Engineer: A methionine on a target helix marks this site on mouse isochorismatase domain-containing protein 2B. The target sequence is: MGAAKASLGRIFPESSILFLCDMQEKLRDRILYFPQIVSKAARMLKVAQMLEIPVLLTEHYPQGLGPTVPELGAQGLRTMSKTSFSMVPPLQQELDKLPQLQSVLLCGIETQGCILHTALDLLDRGLQVHVAVDACSSQSEMNRLVALARMQQSGVFLSTSEVLILQLVKDAAHPQFKEIQKILKEPVTDIGLLGFFQGKKNSLLPNSRT

The starting three-helix minibinder is: SDPDLLEEAVEIFARFYKKRAAERGDMSEEETEAYVADFMRRARGKIAQMKQAKSEKEFKRVERELAAIVLEVIASQ

Co-folded model of the target and the binder:
């Protein structure tokens, strides 16, 4: 039975996978907000492991760009090397092992590069794609914003790490909710994120700073 | 790198905010239009400031402010 209306973007742990794209040592000083997006991706990884959601991780040209940064907390994960922009070619065999998969949660860099190409390839495979925008970045804010708009227009769900985590948990009575809530409440170093989240300055909502 | 591309991007975000608000059904049409009008005004103001920027530093600062406005809209949908 096909849907009579567009998907609402519901996600479920048992049919989701987390993709972690190219958060590598040599990119630390090139990528806007690198510490902040790695911190948010690390939260996604911790929660994915708690909820038994599979995780796949790539490194782009690691001979030149170095290994995945240690603060991601991904030391126990197999790393798939690639030179393709998309993560899908090196991960195709792993994806084929998951015929029940419905949704991919996507974090990493660069938003206009490997993230965009990955999102489009996943949509071509008939998967729902959810991008945690607070866990993705680029060398250029322009490229980041334009790519996000393009992905949204292509059918990608743009979200945040917290929104996705809460969608996966669904209920404050969930046995792991208190531990997950602690993860969500951990402070993030806000200096690099001041322009992103400090300004809960949405003019239609109360803002304690105005 | 072209501010006109940012204008197109901002319009896409506004359109999808309205779509998501209608799907949720938790805001009146008037509340949704007011939110979107405010977002568009703030975002276009930043784009205009980027076009008038006198230095790379000023341009980058305003660009980050625009990004914050956009991310707030994304997080609200």
């Amino acid at each position: 039975m096909g849907a009579a209306k567009a998907s609402l973007g519901r996600i479920f742990p048992e049919s989701s996978i987390l993709f972690l794209c190219d958060m590598q040592e040599k990119l630390r000083d090139r990528i806007l907000y690198f510490p902040q997006i790695v911190s948010k991706a690390a939260r996604m990884l911790k929660v994915a492991q708690m909820l038994e959601i599979p995780v796949l991780l790539t490194e782009h040209y690691p001979q030149g760009l170095g290994p995945t940064v240690p603060e991601l907390g991904a030391q126990g994960l197999r790393t798939m090397s690639k030179t393709s922009f998309s993560m899908v070619p090196p991960l195709q065999q792993e994806l084929d092992k998951l015929p029940q998969l419905q949704s991919v949660l996507l974090c990493g860099i660069e938003t206009q590069g490997c993230i965009l190409h990955t999102a489009l390839d996943l949509l071509d495979r008939g998967l729902q794609v959810h991008v945690a925008v607070d866990a993705c970045s680029s060398q250029s804010e322009m490229n980041r914003l334009v790519a996000l708009a393009r992905m949204q227009q292509s059918g990608v769900f743009l979200s945040t790490s917290e929104v996705l985590i809460l969608q996966l948990v669904k209920d404050a009575a969930h046995p792991q909710f208190k531990e997950i809530q602690k993860i969500l409440k951990e402070p993030v170093t806000d200096i690099g994120l001041l322009g992103f989240f400090q300004g809960k300055k949405n003019s239609l909502l109360p803002n304690s700073r105005t | 790198s072209d501010p006109d591309l940012l204008e197109e991007a901002v319009e896409i975000f506004a359109r999808f905010y309205k779509k998501r608000a209608a799907e949720r059904g938790d805001m009146s049409e008037e509340e949704t239009e007011a939110y979107v009008a405010d977002f568009m005004r703030r975002a276009r103001g930043k784009i205009a400031q980027m076009k008038q920027a006198k230095s790379e530093k000023e341009f980058k600062r305003v660009e980050r402010e625009l990004a914050a406005i956009v991310l707030e809209v994304i997080a609200s949908q």

Analyst: All structures and binding effects here are computed, and none has been tested experimentally.

Engineer: Up, down or flat: binding after E to L at position 23 and R to Q at position 42?

Analyst: Flat, as predicted. In helix 1, L23 rests against target L8, which the glutamate only grazed. In helix 2, Q42 gains contact with target L204 and a hydrogen bond to N207. The binder shifts and loses contacts at R20 and L66, possibly cancelling those gains.

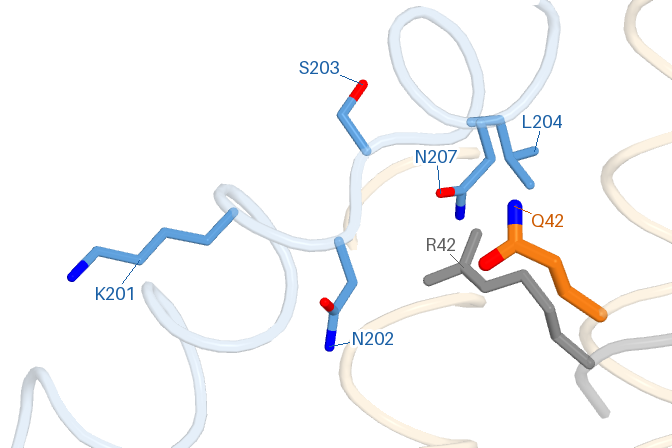
R to Q at position 42, with the old side chain gray, the new one orange, and target residues including L204 and N207 blue. Here and below, any dashes link polar atoms that lie close in one sampled model; the text counts only contacts that most of the models share.

Engineer: Following L to V at position 6, how does the binder compare?

Analyst: It is predicted to bind worse. L6 in helix 1 spans target M142 and L145, while valine reaches only M142. This hydrophobic patch seems to need the longer side chain.

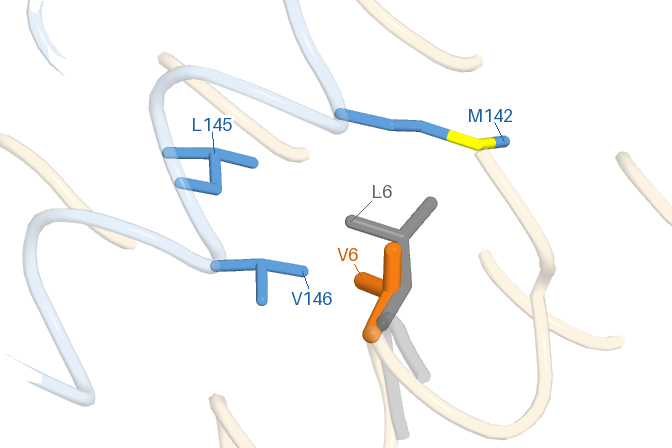
L to V at position 6, beside target M142, L145 and V146.

Engineer: Where does D to Y at position 38 with E to H at position 72 rank?

Analyst: Level with the starting design in predicted binding. Y38 meets target P206 and hydrogen-bonds to the N207 backbone. H72, in helix 3, meets target L204 and bonds to the N202 backbone. Neither original residue has a firm contact, yet these additions bring no clear benefit.

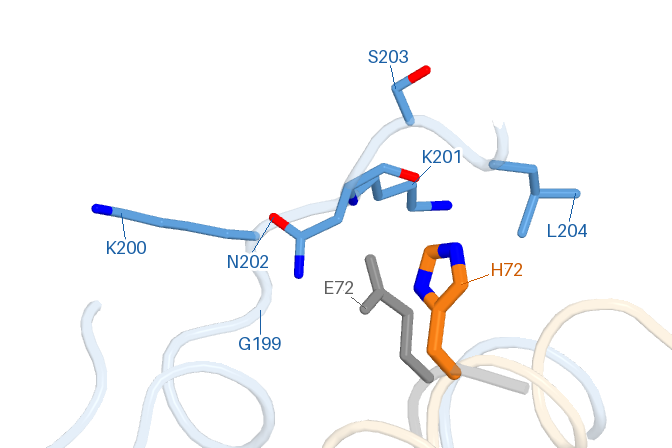
E to H at position 72, near target N202 and L204.

Engineer: Would S to A at position 76 give me a better binder?

Analyst: Yes, by prediction, and it becomes the working design. Neither residue holds a target contact, though the binder shifts and its D2 reaches target M142. Alanine may stabilize the end of helix 3, but contacts alone don't explain the gain.

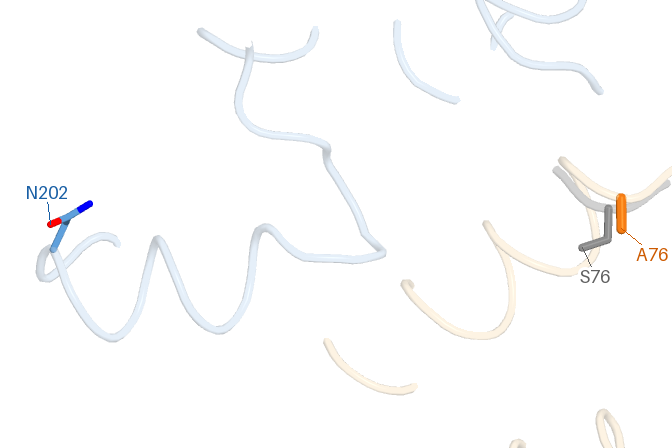
S to A at position 76, with target N202.

Engineer: Which way does binding go with F to G at position 16, R to Q at position 20 and I to L at position 47?

Analyst: Down, in the prediction. Helix 1 gives up the packing of F16 against target Q152 and Q153, and of R20 against F157. Binder F13 also loses target L158. Position 47, in helix 2, makes no lasting contact either way. No single edit can be blamed.

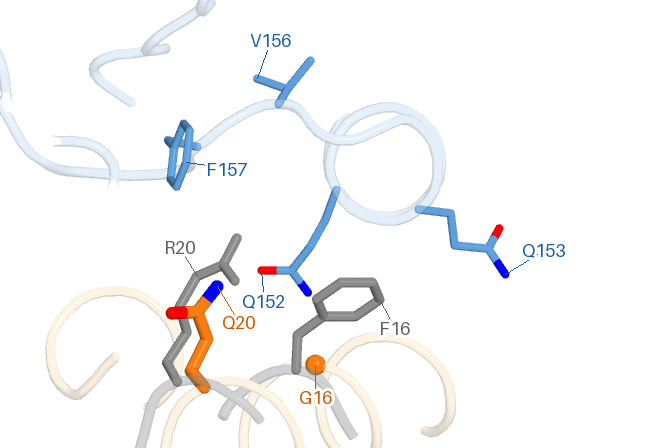
F to G at position 16 and R to Q at position 20, near target Q152, Q153 and F157.

Engineer: How does F to G at position 16 alone compare with the working design?

Analyst: It is expected to bind comparably. Glycine only brushes target Q152, but the backbone of binder I12 gains a hydrogen bond to that residue. The ring looks dispensable, so the previous drop probably involves the other edits or their combination.

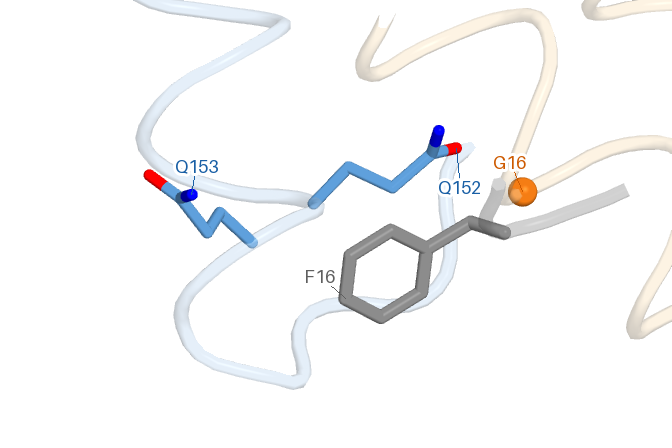
F to G at position 16, beside target Q152 and Q153.

Engineer: How should I rank M to Q at position 27 with D to E at position 38?

Analyst: Level in modelled binding. Neither position engages the target before or after. The shifted binder gains contacts through R42 and K46 while losing those of R20 and E23.

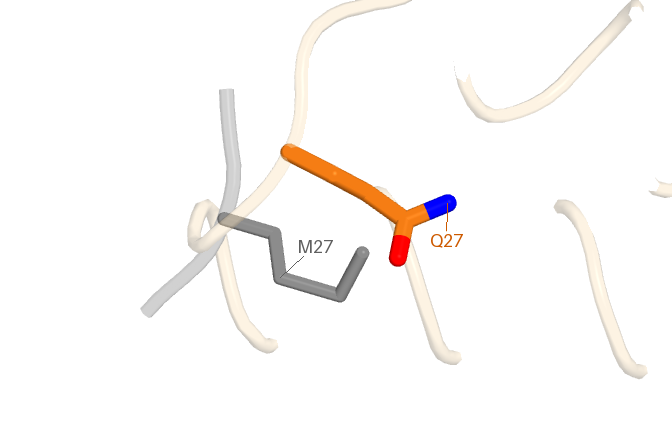
M to Q at position 27, with no target residue close enough to draw.

Engineer: Would ordering just M to Q at position 27 get me a better binder?

Analyst: No, a predicted equivalent. This loop position goes from no steady partner to a hydrogen bond with target K200. That lysine also forms a salt bridge with binder D26 but lies near binder R24, so repulsion may offset attraction.

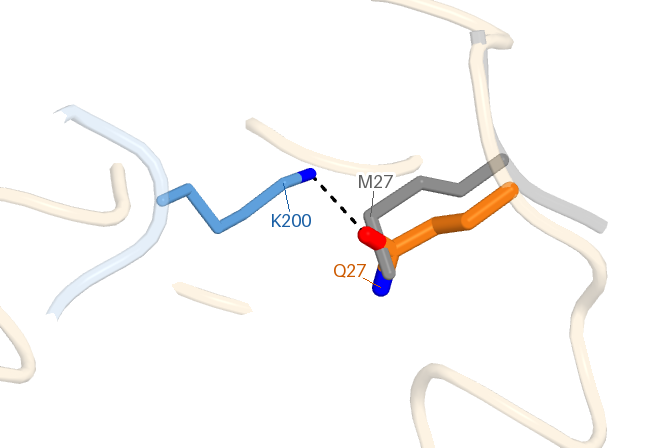
M to Q at position 27, with target K200.

Engineer: Up, down or flat for F to Q at position 16, E to N at position 63 and E to W at position 65?

Analyst: Far down by prediction, with no reliable placement of the binder to interpret. In the working design, E63 in helix 3 lies against target E141 and hydrogen-bonds to the M142 backbone, while E65 has no stable partner. Losing E63 is a plausible cause, but it isn't isolated.

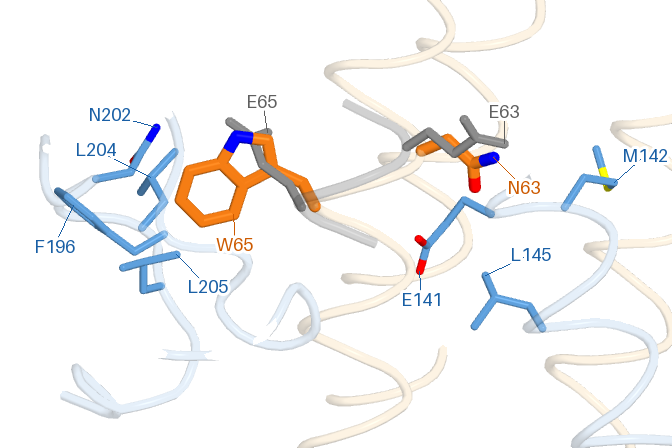
E to N at position 63 and E to W at position 65, with target E141, M142, L145 and F196.

Engineer: How does the binder fare after P to L at position 3, E to L at position 56 and R to V at position 64?

Analyst: Its computed binding is comparable. L3 settles against target M142, which proline only skimmed, and position 64 trades target P206 for F197. Position 56 stays out of contact. The extra hydrophobic surface brings no evident advantage.

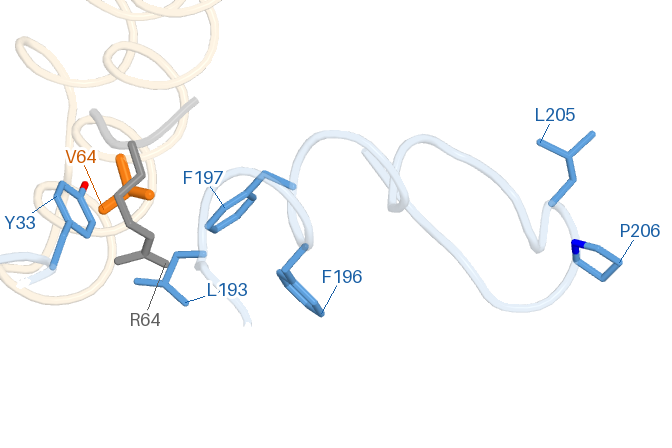
R to V at position 64, near target Y33, F197 and P206.

Engineer: Where does F to V at position 13 rank?

Analyst: Far below the working design in predicted binding. From helix 1, the ring lies against target L148, A149 and L158. Valine loses them all and merely grazes Q152, apparently too small to fill this hydrophobic patch.

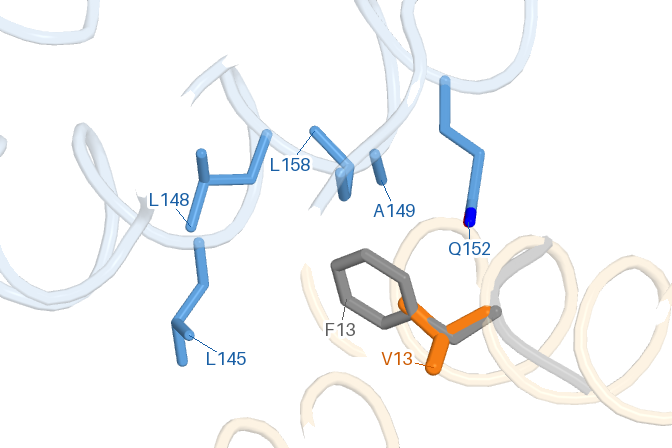
F to V at position 13, near target L148, A149, Q152 and L158.

Engineer: Would I get a better binder from F to G at position 16, R to Q at position 20 and E to L at position 23?

Analyst: Yes, slightly better by prediction, and all three enter the working design. Positions 16 and 20 loosen their contacts with target Q152 and F157, while leucine replaces glutamate against target L8, plausibly a better hydrophobic match. Binder R64 reaches target Y33, and binder Q77 hydrogen-bonds to the target's L158 backbone. The credit belongs to the combination.

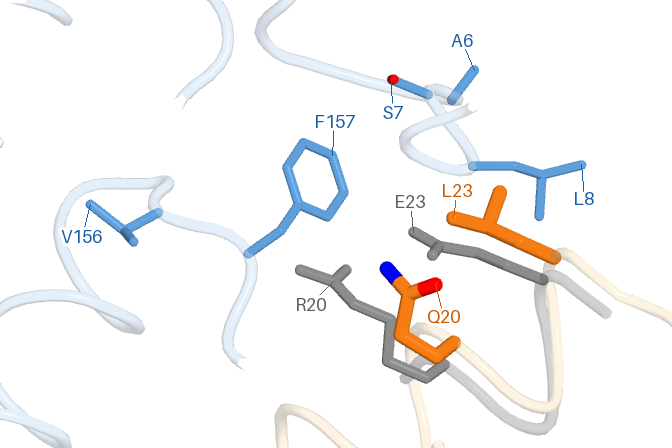
E to L at position 23 and R to Q at position 20, near target S7, L8 and F157.

Engineer: Does binding rise, fall or hold with D to E at position 38 and V to L at position 73?

Analyst: It is predicted to rise, and both edits carry forward. The longer E38 reaches target L205, where aspartate had no steady partner, and binder L71 gains target F197. Position 73, in helix 3, stays unengaged. E38 appeared earlier in a design with no gain, so L73 or the changed surroundings may matter.

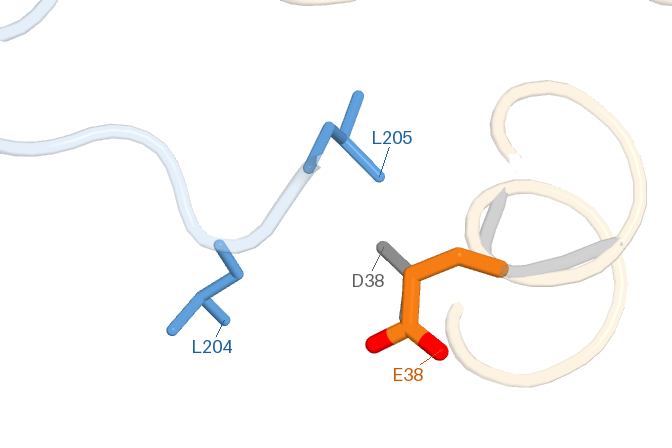
D to E at position 38, with the old binder laid onto the new pose, near target L204 and L205.

Engineer: How does R to D at position 24 compare?

Analyst: It is expected to bind worse. R24, late in helix 1, only brushes target L8, and aspartate holds no contact. The binder shifts and its L71 loses target F197, so the cost may be indirect.

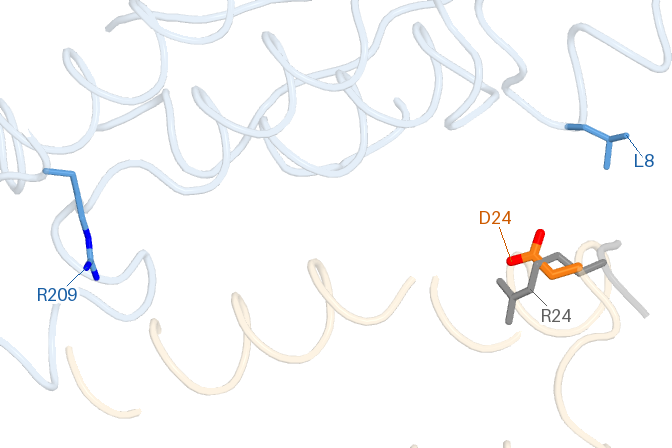
R to D at position 24, with target L8 and R209.

Engineer: How does M to Q at position 27 rank in this working design?

Analyst: Level, by prediction. Methionine's faint contact with target N207 disappears, and glutamine finds no lasting partner. This loop seems to tolerate either residue.

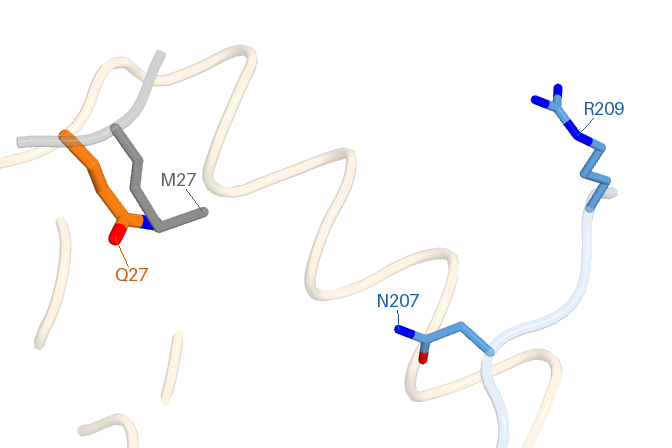
M to Q at position 27, with target N207 and R209.

Engineer: Would A to R at position 67 with A to N at position 75 improve on what I have?

Analyst: No, the prediction is a worse binder. In helix 3, A67 sits against target E141 and L145. Arginine forms a salt bridge with E141 and reaches target Y33, but leaves L145 and approaches the target's positive R144. Position 75 swaps target F197 for a hydrogen bond to T160, and binder E63 loses its bond to the target backbone. The new polar contacts apparently don't repay these losses, though neither edit is isolated.

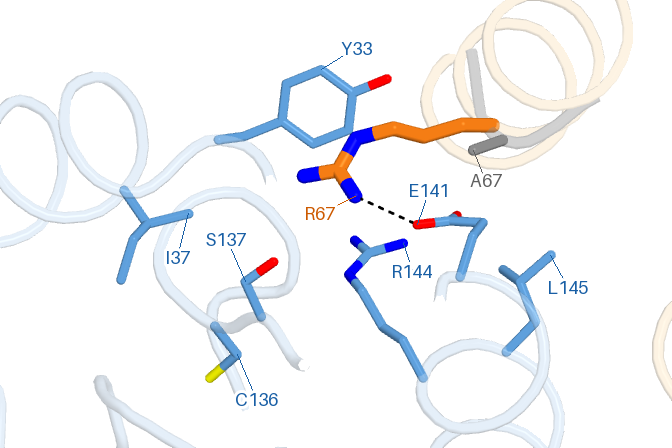
A to R at position 67, near target Y33, E141, R144 and L145.

Engineer: Which design is best overall?

Analyst: The one carrying G16, Q20, L23, E38, L73 and A76. It is predicted to bind far better than the start, with a confidently modelled interface. Its sequence is: SDPDLLEEAVEIFARGYKKQAALRGDMSEEETEAYVAEFMRRARGKIAQMKQAKSEKEFKRVERELAAIVLELIAAQ

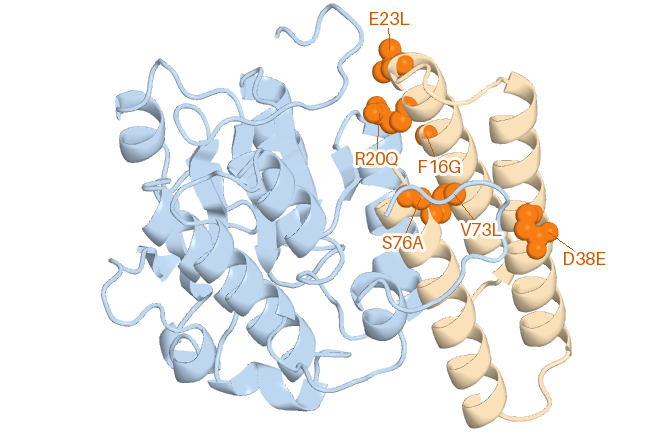
The final complex, with the target pale blue, the binder pale orange and side chains that differ from the start as orange spheres.

Engineer: What does this target want from a binder?

Analyst: The predictions favor large hydrophobic side chains at two positions in helix 1: F13 against target L148, A149 and L158, and L6 across target M142 and L145. Helix 3 extends that nonpolar surface, with A67 and V70 on target L145, I74 on target V133 and L158, and L71 and A75 on target F197. Binder E63 and Q77 add hydrogen bonds to the target backbone.

Alanine at 76 is favored despite having no direct contact. L23 near target L8 and E38 near target L205 have support only in combinations. The predictions argue against valine at 6 or 13, aspartate at 24, and arginine at 67 paired with asparagine at 75. Preserving the hydrophobic center comes first, since extra contacts with the target's loops often leave predicted binding unchanged.